Substitutions in a minibinder against the 10.5 kDa subunit of NADH-ubiquinone oxidoreductase

The surface covered by this 69-residue minibinder was the edge of a beta sheet and the helix beside it, on the 10.5 kDa subunit of NADH-ubiquinone oxidoreductase from Neurospora crassa. It offered exposed backbone and a hydrophobic patch bordered by charged side chains. All structures and binding effects described here were computed, and none was measured.

Target sequence: MSGRFAFNKGLKEVRFLFCQTGEHSAATRSFLLRNYPAMKKDNPATPILIRDASGTLPKVYARFEFGKEKSQSLEGLSDQQIEETVSSLVKNNS

Starting binder sequence: GRLRRFRITVVVEGEDENGRPIIYLDLPGNIHLSSLSKIFRLVREELEKEGISPDREERTYEIEIELNQ

Folding the sequences together gives this model.
């Protein structure tokens, strides 16, 4: 009902890339385990894509209306830093 | 245990440098992500049967996941 993640209205899609088994992606997996259900509930019309990227460093992309796209590396970030990064990416820019 | 059916969207976007399909999943929020490895495995099995295109495709699958074990 009330949302922890209110996406920017212009956000068209979010993509997460990470390794499902690598320890270097553990914080990203933990973030998604905790927050994916809430993000889907709060933003049911917005695709939130997950890619199995074996051997690839964790990264998040946000695609906005009018052809804008932003991305940020999640490599080496703590759970708190990942939350701050994703929140900034999905809430900033219209 | 209980089996639940979930509708998922799969985006296939060509192949990576190693010739493996690039697969994205858009999952409903009521699937617990602890099942993610199983979901990817099931999707890959279906894609092997159907084949993939070099162009981007979206496909919808229904999958069954056992709840509470």
């Amino acid at each position: 009902m009330s949302g922890r993640f209110a996406f920017n209205k212009g956000l068209k899609e979010v993509r997460f890339l990470f390794c499902q088994t690598g320890e270097h992606s553990a914080a990203t997996r933990s973030f998604l385990l905790r927050n994916y259900p809430a993000m889907k509930k709060d933003n049911p019309a917005t695709p939130i894509l997950i890619r199995d990227a074996s051997g690839t460093l964790p990264k998040v992309y946000a695609r906005f209306e009018f052809g804008k796209e932003k991305s940020q590396s999640l490599e080496g970030l703590s759970d708190q830093q990942i939350e701050e990064t994703v929140s900034s990416l999905v809430k900033n820019n219209s | 245990g209980r089996l639940r059916r979930f509708r998922i969207t799969v985006v296939v976007e060509g192949e990576d440098e190693n010739g493996r399909p690039i697969i994205y999943l858009d999952l409903p929020g009521n699937i617990h992500l602890s099942s993610l490895s199983k979901i990817f495995r099931l999707v890959r099995e279906e894609l092997e049967k159907e084949g993939i295109s070099p162009d981007r495709e979206e496909r919808t699958y229904e999958i069954e996941i056992e709840l509470n074990q």

The binder's second strand paired with the sheet edge through a backbone hydrogen bond from L25 to target I50, while its helix laid L33, L36 and F40 against the target. Each trial altered the template, meaning the best design so far, beginning with this one.

When G29P and S34K were introduced in trial 1, the predicted complex was about as tight as before. In the binder's loop, proline rested against target P37, K40 and K41, where glycine had made little contact, and the lysine in the helix reached target L33. Binder L33, however, lost target I50, perhaps offsetting those gains. The template stayed as it was.

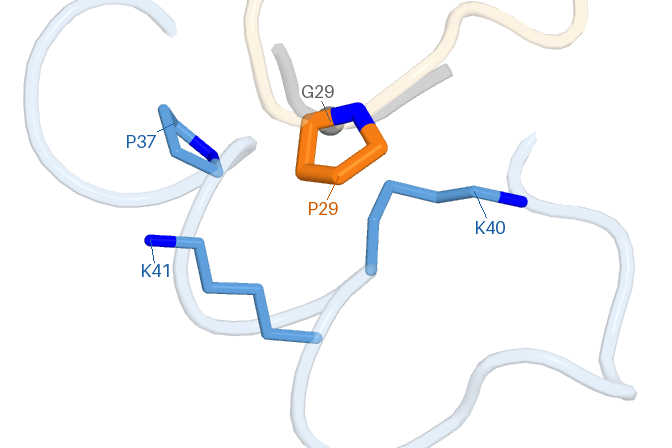
G29P beside target P37, K40 and K41, with the old side chain gray, the new one orange and target residues blue. In every panel, a dashed line is a polar contact in that particular model; the text follows the consensus of the predictions, so the two can differ.

With Y24W, S35F and I63V in trial 2, the binder's predicted hold tightened. On the second strand, tryptophan gave up the tyrosine's hydrogen bond to target R15 but still lay against R15, L49 and R51, and added I50. The broader ring probably covered this part of the sheet better. Binder positions 35 and 63 made no lasting target contact, though their contributions could not be separated. All three entered the template.

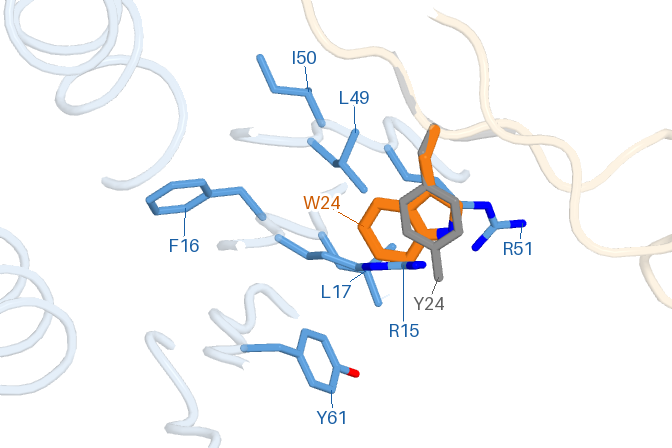
Y24W among target R15, L49, I50 and R51.

Trial 3 modeled W24Y with S34P, and the pair appeared to impair binding severely. Tyrosine recovered its hydrogen bond to target R15 and lost I50. Proline met target L33, but binder L33 lost target Y36 and I50, and binder L36 also lost I50. Beyond any cost of the smaller ring, proline may have changed how the start of the helix sat. Neither was kept.

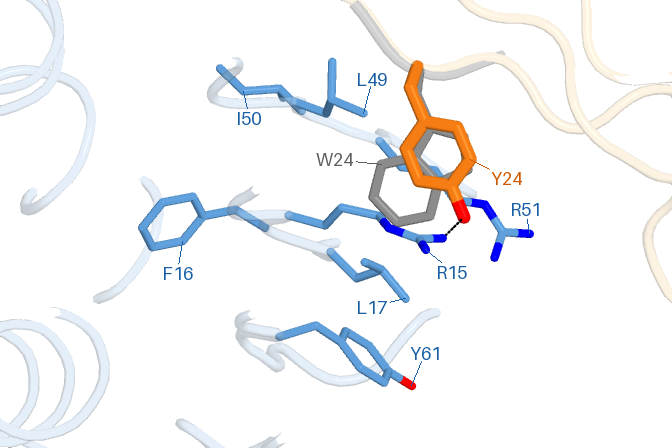
W24Y among target R15, L49, I50 and R51.

With I22L and F40W in trial 4, the binder was expected to bind less tightly. Leucine on the second strand preserved the contact with target R51. In the helix, tryptophan gained a hydrogen bond to target D52 but lost the phenylalanine's packing against R51, while binder L33 lost target L33 and I50. The bulkier ring may have shifted the helix. The template was unchanged.

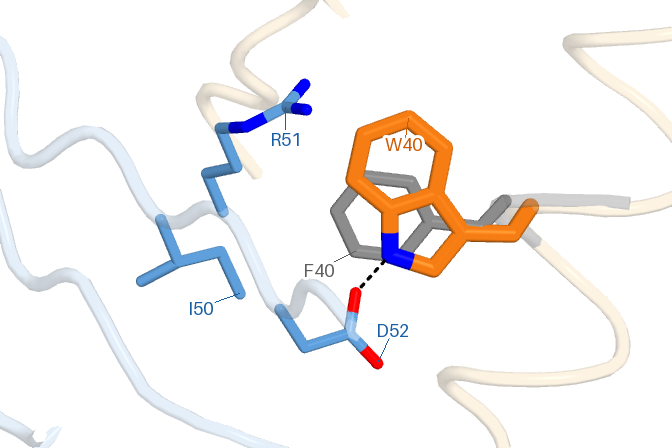
F40W beside target I50, R51 and D52.

Put simply, L27D, E50R and S53L in trial 5 made the modeled binder stick less tightly. Aspartate in the loop kept the backbone hydrogen bond to target Y36 but lost the leucine's packing there, and binder L33 and L36 both left target I50. Since the other two positions had no stable target contact, the likeliest cause was a carboxylate replacing a hydrophobic group beside an aromatic ring. The set was dropped.

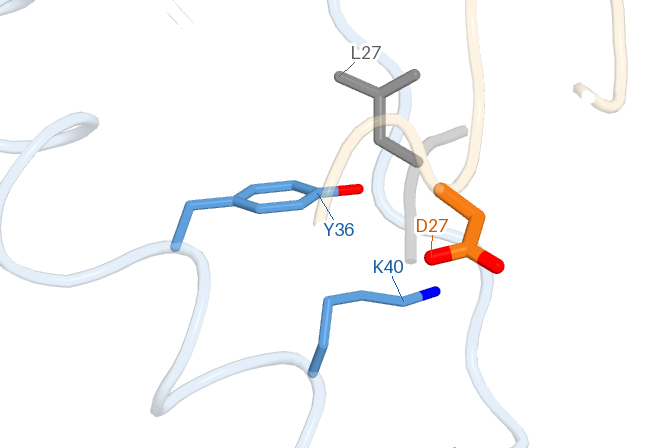
L27D beside target Y36 and K40.

When E13N and I23L were introduced in trial 6, the computed complex was probably weaker. On the binder's first strand, E13 had formed a salt bridge with target R15, which neutral asparagine could not replace. Either side chain at binder position 23 only grazed target I50 and R51, so the missing charge pair seemed the better explanation. The template stood.

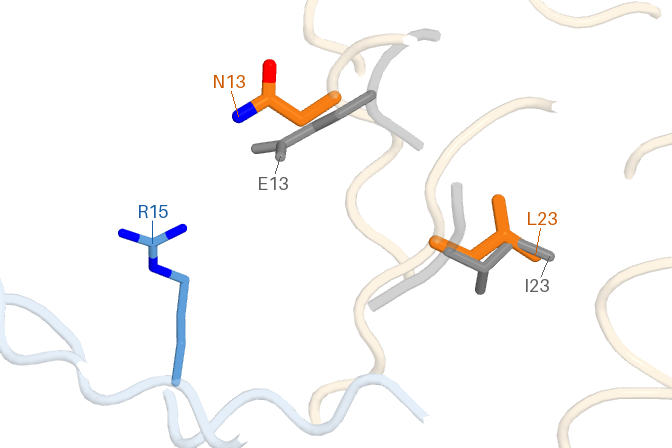
I23L and E13N, shown with target R15.

With D16W, W24I and L33Y in trial 7, the predicted hold loosened greatly. The binder could not be placed reliably, leaving no new contacts to read. In the template, D16 had only brushed target R51, but W24 had covered the sheet and L33 had nestled among target L32, L33, Y36 and I50. Shrinking one anchor while enlarging the other plausibly spoiled the fit. None was retained.

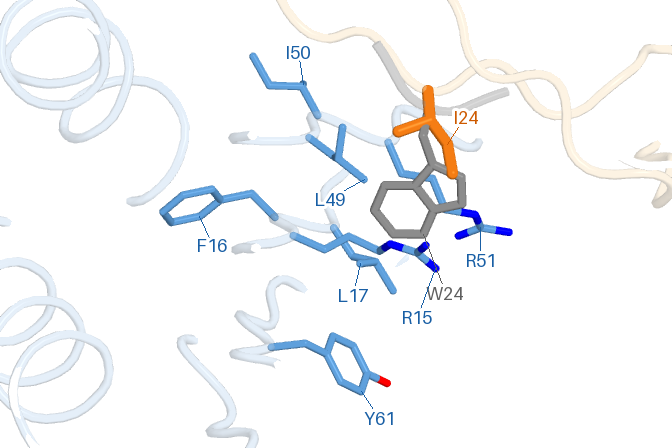
W24I, shown with target R15, L49, I50 and R51.

Trial 8 modeled H32I and S34W, which appeared to impair binding severely. Again no dependable pose emerged. Both original residues, at the junction of the binder's loop and helix, had merely skimmed target L33, so their contacts did not explain so large a loss. The junction may have been sensitive to side-chain shape. The pair was discarded.

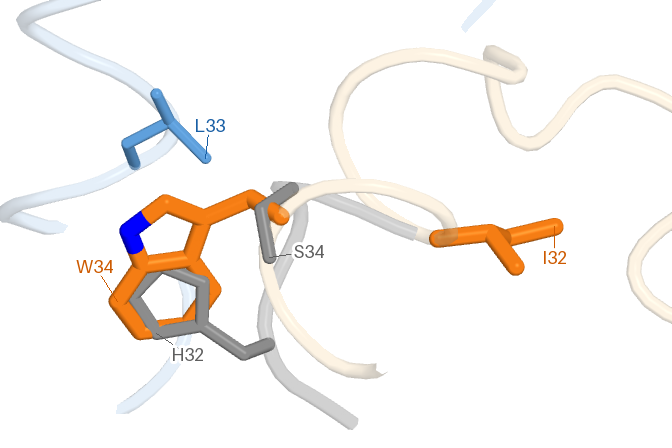
S34W and H32I, shown with target L33.

With F6Y, I23L and E57K in trial 9, the binder was expected to bind more tightly. Position 6 on its first strand and position 57 in a loop had no persistent target contact, and position 23 remained marginal. Elsewhere, binder L27 gained a backbone hydrogen bond to target K40, and binder R56 no longer sat near the like charge of target R15, suggesting an indirect benefit. All three joined the template.

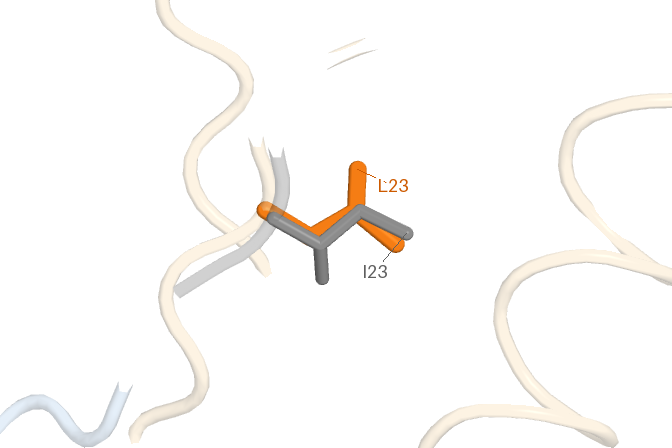
I23L, with no target residue close enough to be drawn.

Put simply, Y6F, L23I and K38E in trial 10 made the binder stick less tightly in the prediction. None of these positions engaged the target appreciably, before or after. Yet the bond from binder L27 to target K40 disappeared, and binder R56 returned to the vicinity of target R15. The two reversions could not be disentangled from the charge reversal in the helix, and the template was left alone.

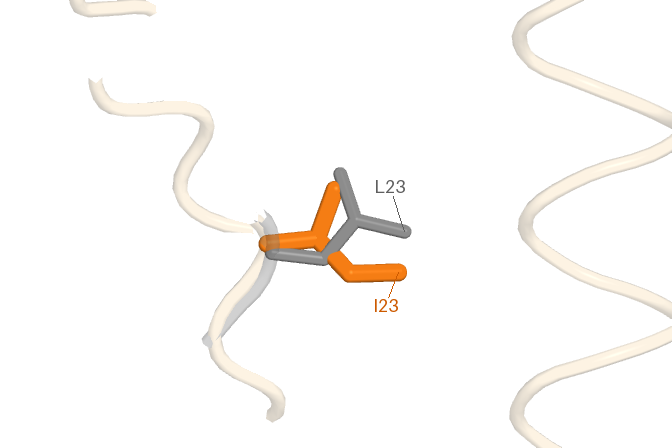
L23I, with no target residue near enough to be shown.

When D26I and S37T were introduced in trial 11, the predicted complex was weaker. At the end of the second strand, aspartate had made a salt bridge with target K40, hydrogen-bonded to the backbone of I48 and touched P47 and L49. Isoleucine kept only L49. Threonine in the helix, like serine, hardly reached target Q20, so the lost polar interactions probably mattered most. Neither was carried forward.

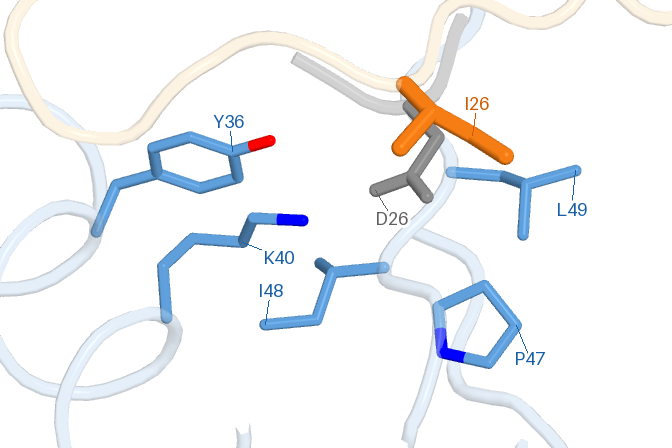
D26I among target Y36, K40, P47, I48 and L49.

With S34N, K38E and L47F in trial 12, the modeled hold loosened. All three lay in the binder's helix, where position 34 still only grazed target L33 and the others made no regular contact. Binder W24 lost target I50 and binder L27 lost its bond to target K40, although packing against target Q20 increased. K38E had now appeared in two unfavorable sets, but never alone. The template remained.

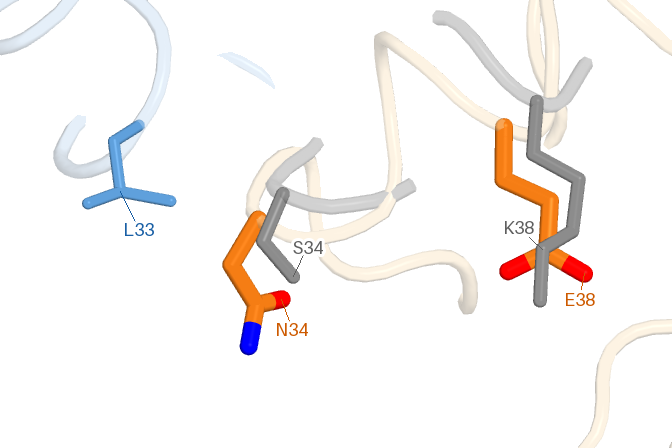
S34N and K38E, shown with target L33.

Trial 13 modeled G29P with E58R, and together they appeared to enhance binding. Proline pressed against target K40 and K41, supplying surface that glycine lacked. In another binder loop, arginine replaced an unengaged glutamate and formed a salt bridge with target E13, despite approaching the positive target R15 and R63. G29P had brought no net gain alongside S34K, which hinted at a role for the arginine without isolating it. Both entered the template.

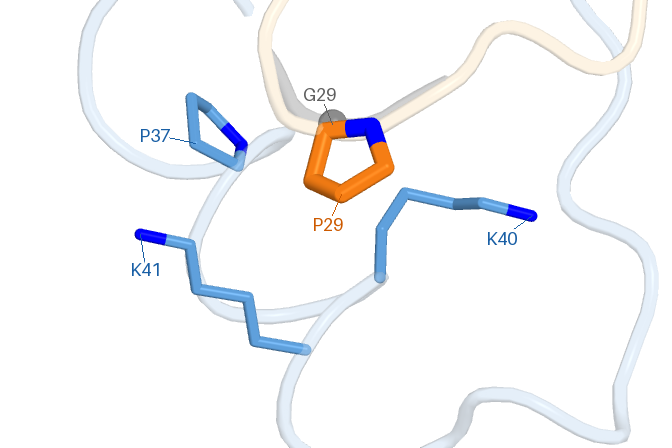
G29P beside target P37, K40 and K41.

With S37P and E50R in trial 14, the binder was expected to bind slightly more tightly. In the helix, the proline ring settled against target Q20, which serine had scarcely reached, while position 50 still made no sustained contact. That small gain in packing may have outweighed proline's usual cost in a helix. Both were kept.

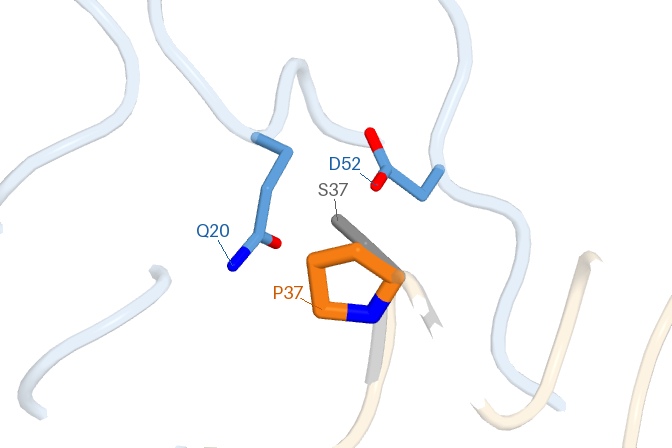
S37P beside target Q20 and D52.

This design was the best overall and was predicted to bind far better than the start. It carried F6Y, I23L, Y24W, G29P, S35F, S37P, E50R, E57K, E58R and I63V.

Final binder sequence: GRLRRYRITVVVEGEDENGRPILWLDLPPNIHLSFLPKIFRLVREELEKRGISPDRKRRTYEVEIELNQ

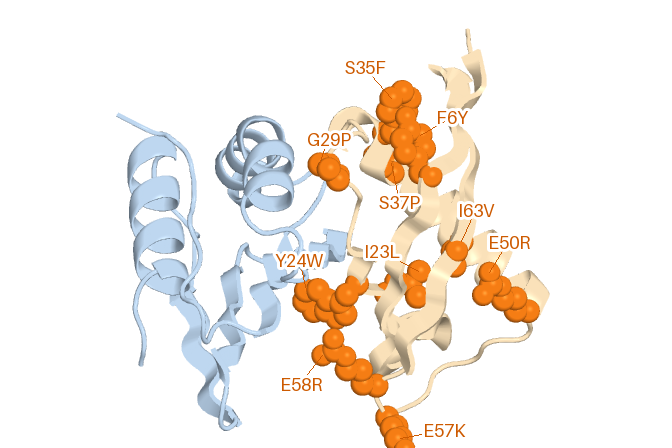
The final complex, with the target pale blue, the binder pale orange and side chains that differ from the start as orange spheres.

The predictions favored a binder that paired its strand with target I50 and covered the adjoining sheet with a broad aromatic ring at position 24. They favored hydrophobic side chains facing target F18, L32, Y36 and I50, here leucines at binder positions 27, 33 and 36 and phenylalanine at 40. Around that core, the better designs matched charges, with binder E13 against target R15, binder D26 against target K40 and binder R58 against target E13, and added compact proline contacts at binder positions 29 and 37.

Because substitutions came in groups, the cautions were inferences too. The predictions argued against removing the binder's acids at 13 and 26, putting an acid at 27, shrinking 24, enlarging 33 or 40, reversing the charge at 38, or remodeling the start of the helix with proline or tryptophan at 34.